Interviewer: A phenylalanine sits on an edge strand of our target, a 2Fe-2S iron-sulfur cluster-binding protein from Metabacillus.

The target sequence is: MIPVVYWEPTKKTYPVERDRVLLQSLLQKGAPVEFECQFGHCRKCIVHLKEGFVRHEDSQGITEEEKKQGFILLCSAKPCSENLSLAPLKND

The starting 68-residue minibinder is: PSVEVNVEVEDGEYIVVVRIRDGGEDVWMRVRSSSPRISRRIIEALRAEGFPEDIIEEVERLLREALQ

Folding the sequences together gives this model.
């Protein structure tokens, strides 16, 4: 079963791969995601997980408190559920 | 392994965050629902992903406590 990401600002869905970090899959599918380094050292790829499961690797770019609040780094998170809903840090 | 559960209420809906740290993996989920079936939905998702039953039982206990 291929996991699907719902990108809330555009309301479009993108198929993603369980074995790839979300950033890579979303970029390959043309989603309007931001990034800078792709190694989990910066916060440009931070988004809010509105619903779903992720496997998030240890990363120095996101704090434990931010994880509890639902934030993830797209370059460090892999999908862990069949459906995910993501939103950028700001809705403007 | 460690399991944490956080439950908040927003606009009449439950927002549940479950976090599991096991063997160097940091897995977490966020579920929003007004349904009384939120615990069942969470447990079913964990089983579908193949988590060990002892972890699933711990999540169930924490959810029961938090949703009481």
């Amino acid at each position: 079963m291929i996991p699907v990401v719902y990108w809330e600002p555009t309301k479009k869905t993108y198929p993603v791969e369980r074995d790839r970090v979300l950033l890579q899959s979303l970029l390959q599918k043309g989603a309007p995601v931001e990034f800078e380094c792709q190694f989990g050292h910066c916060r440009k790829c931070i988004v809010h997980l509105k619903e779903g499961f992720v496997r998030h690797e240890d990363s120095q770019g996101i704090t434990e408190e931010e994880k509890k609040q639902g934030f993830i780094l797209l370059c460090s998170a892999k999908p862990c559920s069949e459906n995910l809903s993501l939103a950028p840090l700001k809705n403007d | 392994p460690s399991v944490e559960v956080n439950v908040e209420v927003e606009d009449g809906e439950y927002i549940v965050v479950v976090r599991i740290r096991d063997g160097g993996e940091d897995v977490w989920m966020r579920v929003r629902s007004s349904s009384p079936r939120i615990s069942r939905r969470i447990i079913e998702a964990l089983r579908a992903e193949g988590f060990p039953e002892d972890i699933i039982e711990e999540v169930e206990r924490l959810l029961r406590e938090a949703l009481q």

How do they meet?

Designer: The binder's third strand pairs with the target's edge, from G52 to H56, and its first helix covers that phenylalanine, F53. All structures and binding effects here are computed, not measured, and may be mistaken. Each variant is compared with the template, the best design so far.

Interviewer: Assume E25A/L46M is introduced. Is binding predicted to drop?

Designer: No, it's predicted to rise, making this the template. Position 25 gives up its salt bridge to target R55, while helix residue 46 still rests on target F53. Flexible methionine may fit the ring better, though the two substitutions aren't separated.

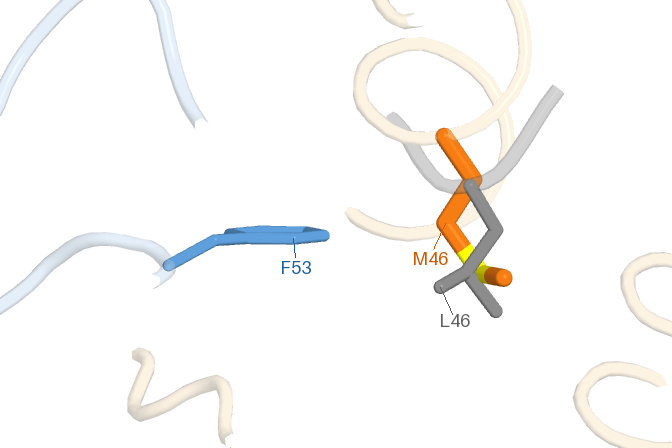
L46M beside target F53, with the old side chain gray, the new one orange and target residues blue. Here and below, any dashes link polar atoms that lie close in one sampled model; the text follows the consensus of the predictions, so the two can differ.

Interviewer: If we make A25E/V27I/A45E, do we lose affinity?

Designer: No, predicted affinity holds, and the template stays. The bridge to target R55 returns, but positions 27 and 45 keep their old partners, target R55 and F53, and binder W28 loses touch with target H56.

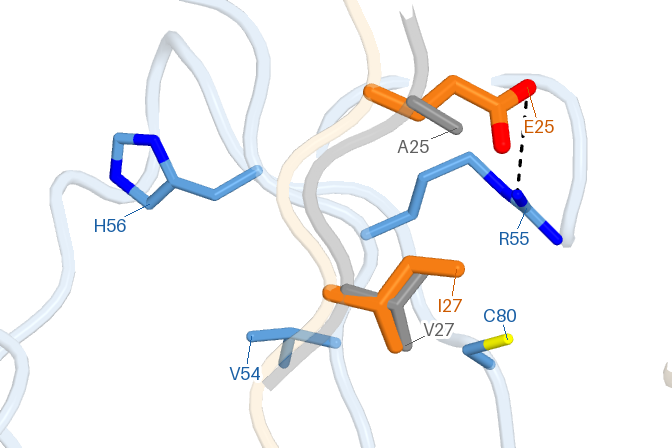
V27I and A25E near target V54, R55 and H56.

Interviewer: Is binding impaired by D26E/F51L?

Designer: Yes, it's predicted to be impaired, and no reliable pose emerges. In the template, strand residue D26 bonds to target H56 backbone to backbone and bridges to target K67, while the binder's loop residue F51 lies against target F53 and C80. Either substitution could be responsible.

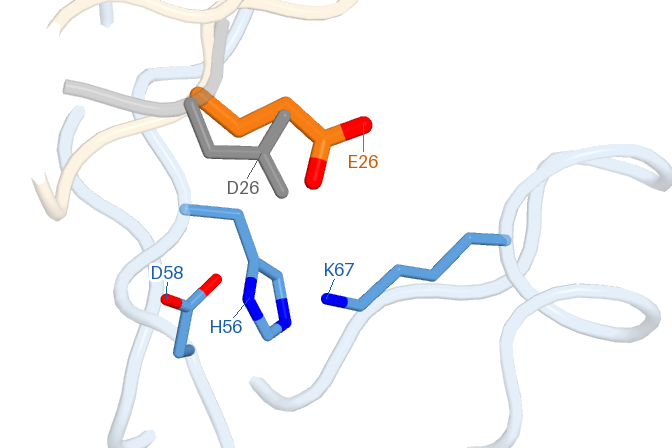
D26E near target H56, D58 and K67.

Interviewer: What's the effect of V31L/R41E?

Designer: Negative, strongly so in the prediction, with the binder's placement uncertain. Strand residue V31 only grazes target E51, but helix residue R41 forms a salt bridge with it. Glutamate there would plausibly turn attraction into repulsion.

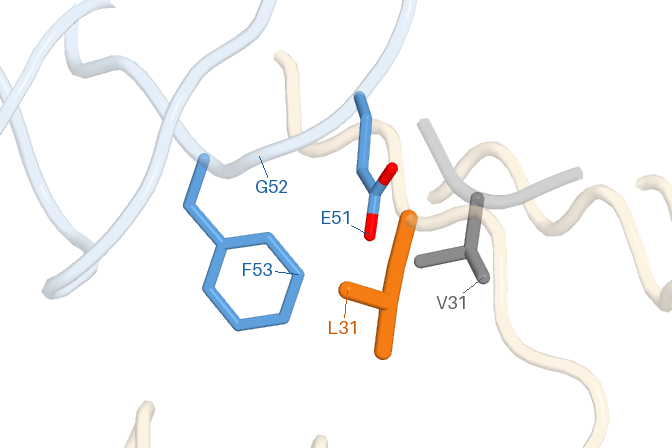
V31L near target E51, G52 and F53.

Interviewer: Is the M29I/I42V variant a stronger binder than the template?

Designer: Yes, much stronger by prediction, and it becomes the template. Residue 29 stays on target F53, while helix residue 42 loses its faint contact with the ring. Binder E49 now reaches F53, and binder R30 gains a hydrogen bond to target L49's backbone. Isoleucine suits strands, so the pair may settle the binder more snugly.

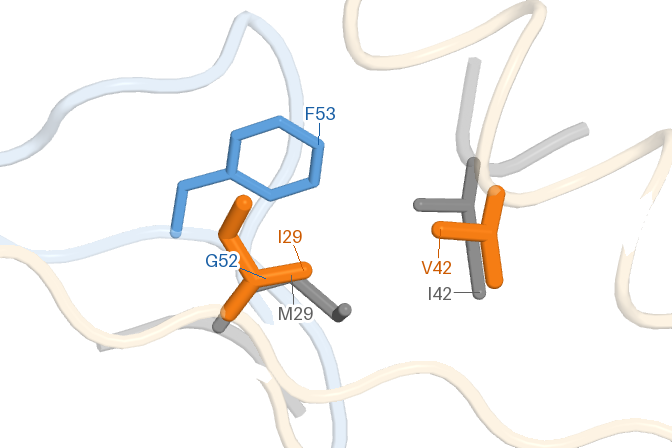
M29I and I42V near target G52 and F53.

Interviewer: Would V27D/I29W/R41N be a gain or a loss?

Designer: A large predicted loss. D27 gains a bridge to target R55, and W29 spreads from target F53 onto V54 and C80. But N41 scarcely reaches target E51, the pose shifts, and binder D26 loses its backbone bond to target H56. The added contacts apparently can't compensate.

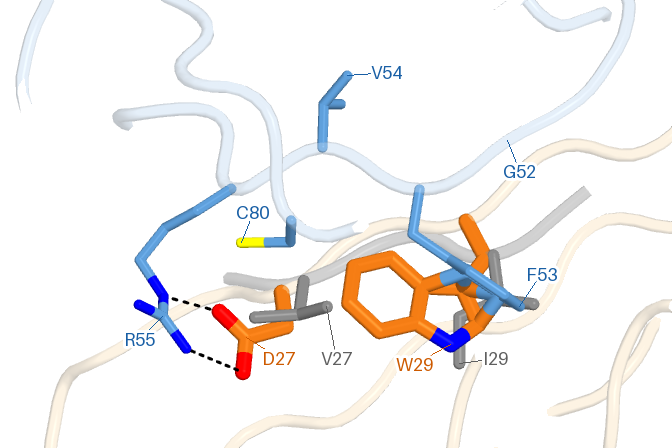
I29W and V27D near target F53, V54, R55 and C80.

Interviewer: Suppose we introduce A25E/A45E. Should binding drop?

Designer: No, it's predicted to rise, and we carry both forward. E25 restores the bridge to target R55, E45 keeps contact with target F53, and binder R21 gains a bridge to target D58. This pair looked neutral alongside V27I on an earlier template, so context seems to matter.

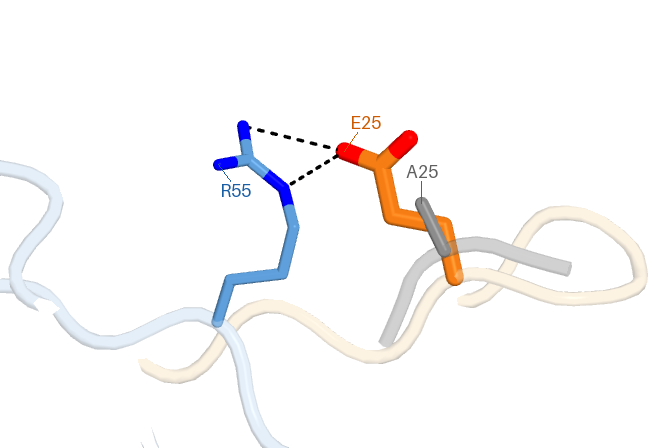
A25E beside target R55.

Interviewer: Do we lose affinity with D26L/R32T?

Designer: Yes, predicted affinity falls steeply, and the pose is unresolved. Threonine removes a positive charge near target K50, which ought to be welcome. Leucine, though, cannot replace D26's bridge to target K67, making it my likelier suspect.

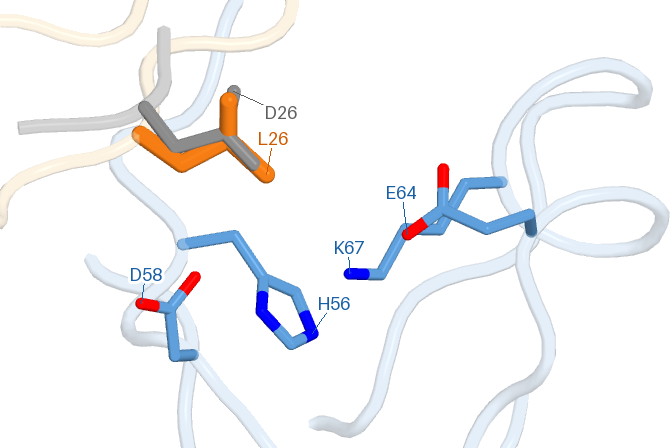
D26L near target H56, D58, E64 and K67.

Interviewer: Does R21V/E25R/R41K impair binding?

Designer: Yes, the prediction has it impaired. Salt bridges to target D58, R55 and E51 all disappear, though R25 still leans on R55. Lysine keeps the charge at 41 but makes no lasting contact, perhaps because it lacks arginine's reach.

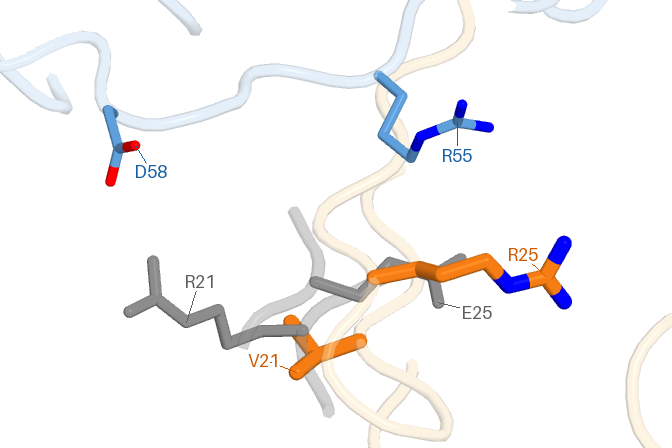
E25R and R21V near target R55 and D58.

Interviewer: What does R30L/F51I do to binding?

Designer: The predicted effect is negative, heavily so. Leucine still touches target L49 and G70, but R30's hydrogen bonds to the target backbone at L49, G52 and K68 are gone. Binder I51 leaves target F53 and C80, and the pose moves, probably because both anchors are weakened.

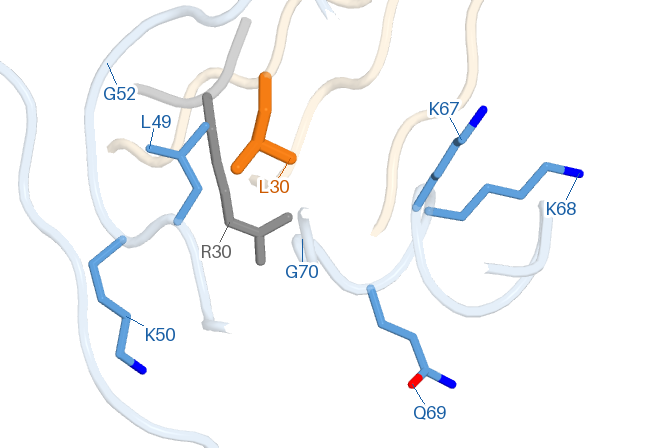
R30L near target L49, G52, K68 and G70.

Interviewer: Does the D26S/F51L variant bind more strongly than the template?

Designer: No, it's predicted to be far weaker. Serine keeps the backbone bond to target H56 and avoids the target's nearby acids, but loses the bridge to K67. Binder L51 drops away from target F53 and C80. Strand pairing alone seems insufficient.

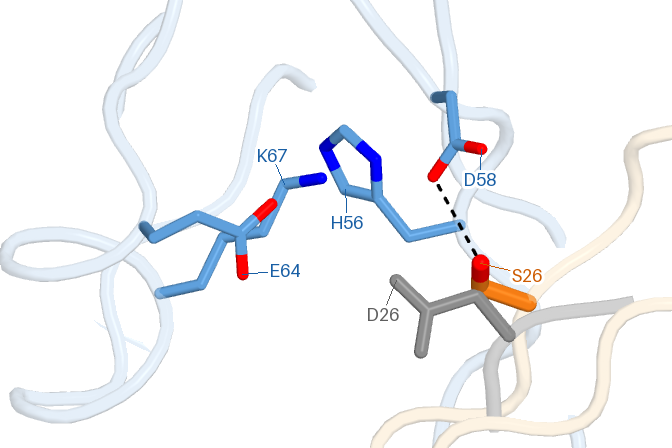
D26S near target H56, D58, E64 and K67.

Interviewer: Gain or loss for E25Y/D26G/F51L?

Designer: A major predicted loss, without a dependable pose. The acids that bridge to target R55 and K67 both go, along with the binder's aromatic contact on target F53. Glycine may also loosen the strand.

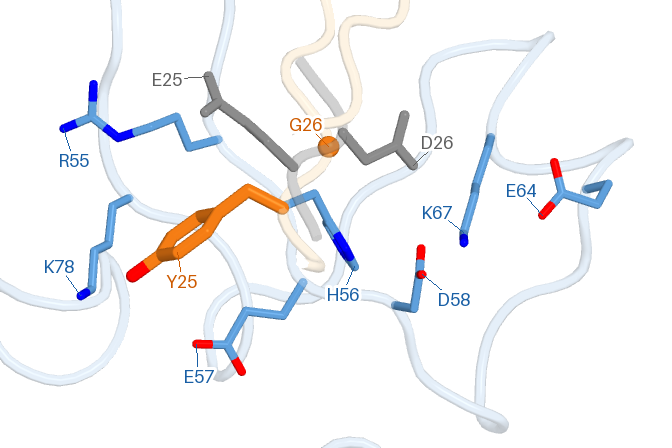
D26G and E25Y near target R55, H56 and K67.

Interviewer: With P1S/R32V/E44R introduced, is binding expected to drop?

Designer: No, it's expected to rise, giving a new template. Positions 1 and 44 make no steady target contact before or after. R32 sat near the like charge of target K50, whereas V32 nestles against target E51 and adds a backbone hydrogen bond. That is the likeliest explanation, though it isn't isolated.

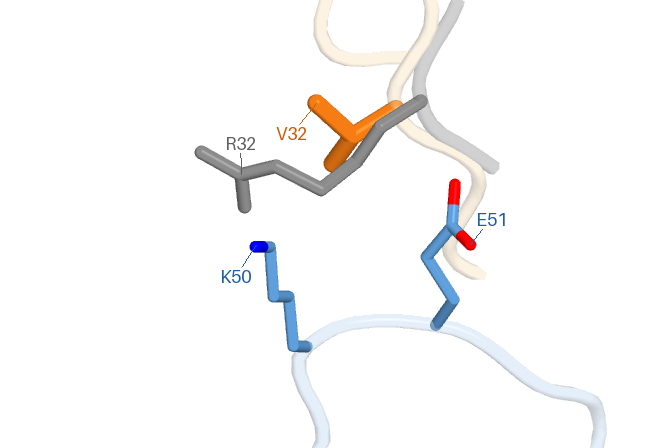
R32V beside target K50 and E51.

Interviewer: If we make V27I/V31A/D54Y, does affinity suffer?

Designer: No, it's kept in the prediction, and so is the template. I27 lies on target R55 as valine does, residue 31 remains marginal, and binder position 54, in the second helix, stays clear of the target.

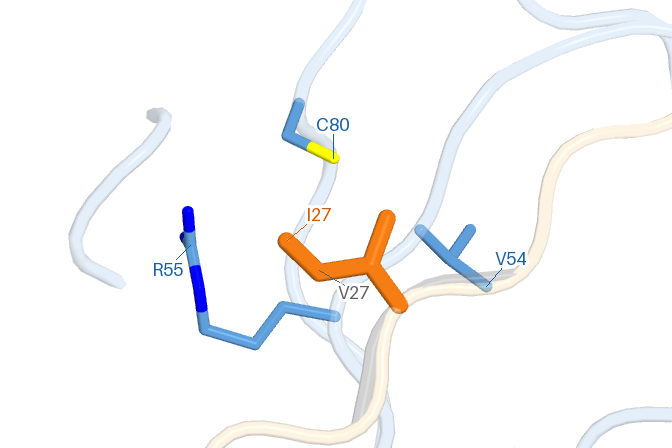
V27I near target V54, R55 and C80.

Interviewer: Is binding impaired by P36R/E53P?

Designer: No, predicted binding is preserved, so the template stands. These binder positions, in a loop and the second helix, have no regular target contact with either side chain.

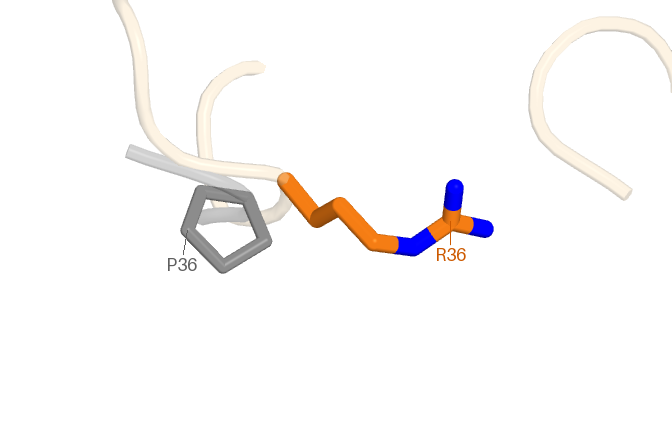
P36R, with no target residue close enough to draw.

Interviewer: A verdict on the effect of V32A/R41D/E45D?

Designer: Negative, by a wide predicted margin. A32 retains the backbone bond to target E51 but loses the packing, while D45 still touches target F53. D41 forfeits the bridge to E51. Every variant replacing R41 fares worse, which suggests it matters, although it never changes alone.

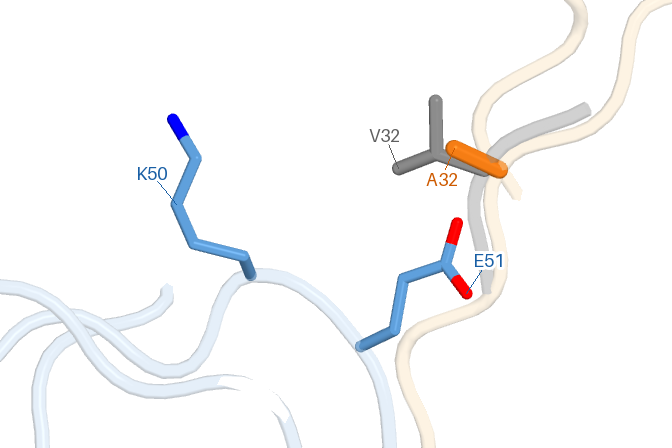
V32A beside target K50 and E51.

Interviewer: Is V27Q/I29V/R30I stronger than the template?

Designer: No, it's predicted to be equivalent, and we don't adopt it. The pose shifts, with Q27 leaving target R55 and V29 just brushing target F53. I30 trades target L49 and G52 for a backbone bond to V54 and packing on H56, K67 and I72. This different strand alignment may offset the losses.

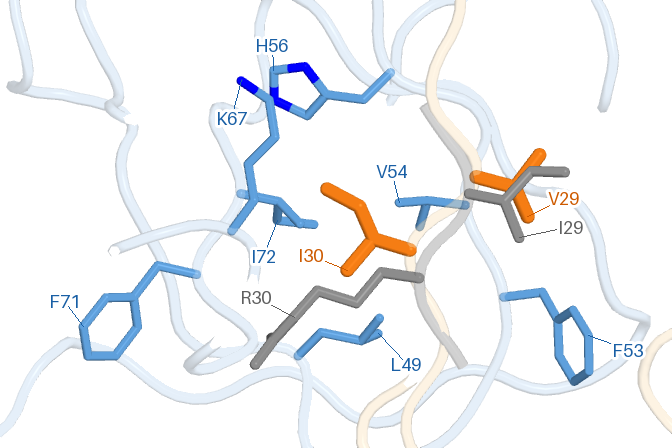
R30I and I29V near target F53, V54, H56 and I72, with the old binder laid onto the new pose.

Interviewer: Would R19N/R30I/E49R be a gain or a loss?

Designer: A severe loss, as modelled. I30 takes the same shifted position, but N19, on the second strand, loses the bridge to target E64. Helix residue 49 now confronts target R18 with a like charge, despite a new bond to target P79's backbone. Binder D26 also loses target H56 and K67. The broken charge pairs probably contribute.

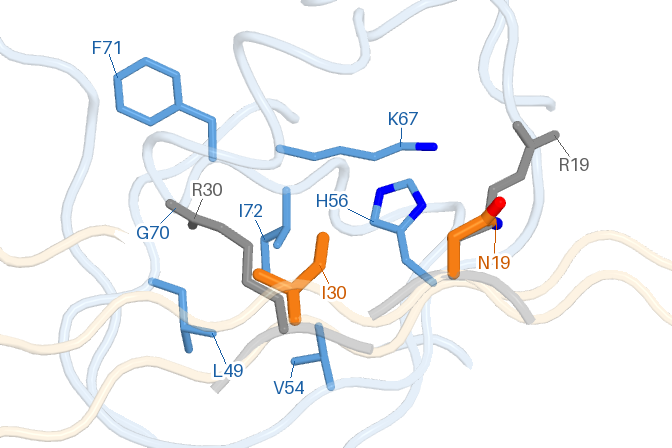
R30I and R19N near target V54, H56, K67 and I72, with the old binder laid onto the new pose.

Interviewer: Which design comes out best overall?

Designer: The template reached with P1S/R32V/E44R, which also carries M29I/I42V/A45E/L46M. It's predicted to bind far better than the start, with a confidently modelled interface.

Its sequence is: SSVEVNVEVEDGEYIVVVRIRDGGEDVWIRVVSSSPRISRRVIREMRAEGFPEDIIEEVERLLREALQ

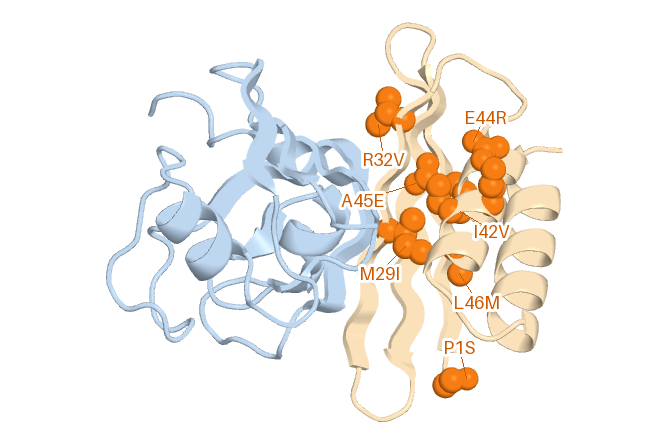
The final complex, with the target pale blue, the binder pale orange and side chains that differ from the start as orange spheres.

Interviewer: What does this target want from a binder?

Designer: The predictions favor a strand whose residues 26, 28, 30 and 32 make backbone bonds to target H56, V54, G52 and E51, with a compact nonpolar valine at 32. They favor surrounding target F53 with binder I29, M46, F51 and the aliphatic part of E45. Around that core, they favor complementary charges: binder R19 for target E64, D26 for K67, R41 for E51 and E49 for R18.

They disfavor reversing those charges or replacing D26, R41 or aromatic F51, even conservatively, though that evidence comes from combined substitutions. Replacing R30 comes with a shifted pose and no predicted gain, while positions away from the interface appear more forgiving.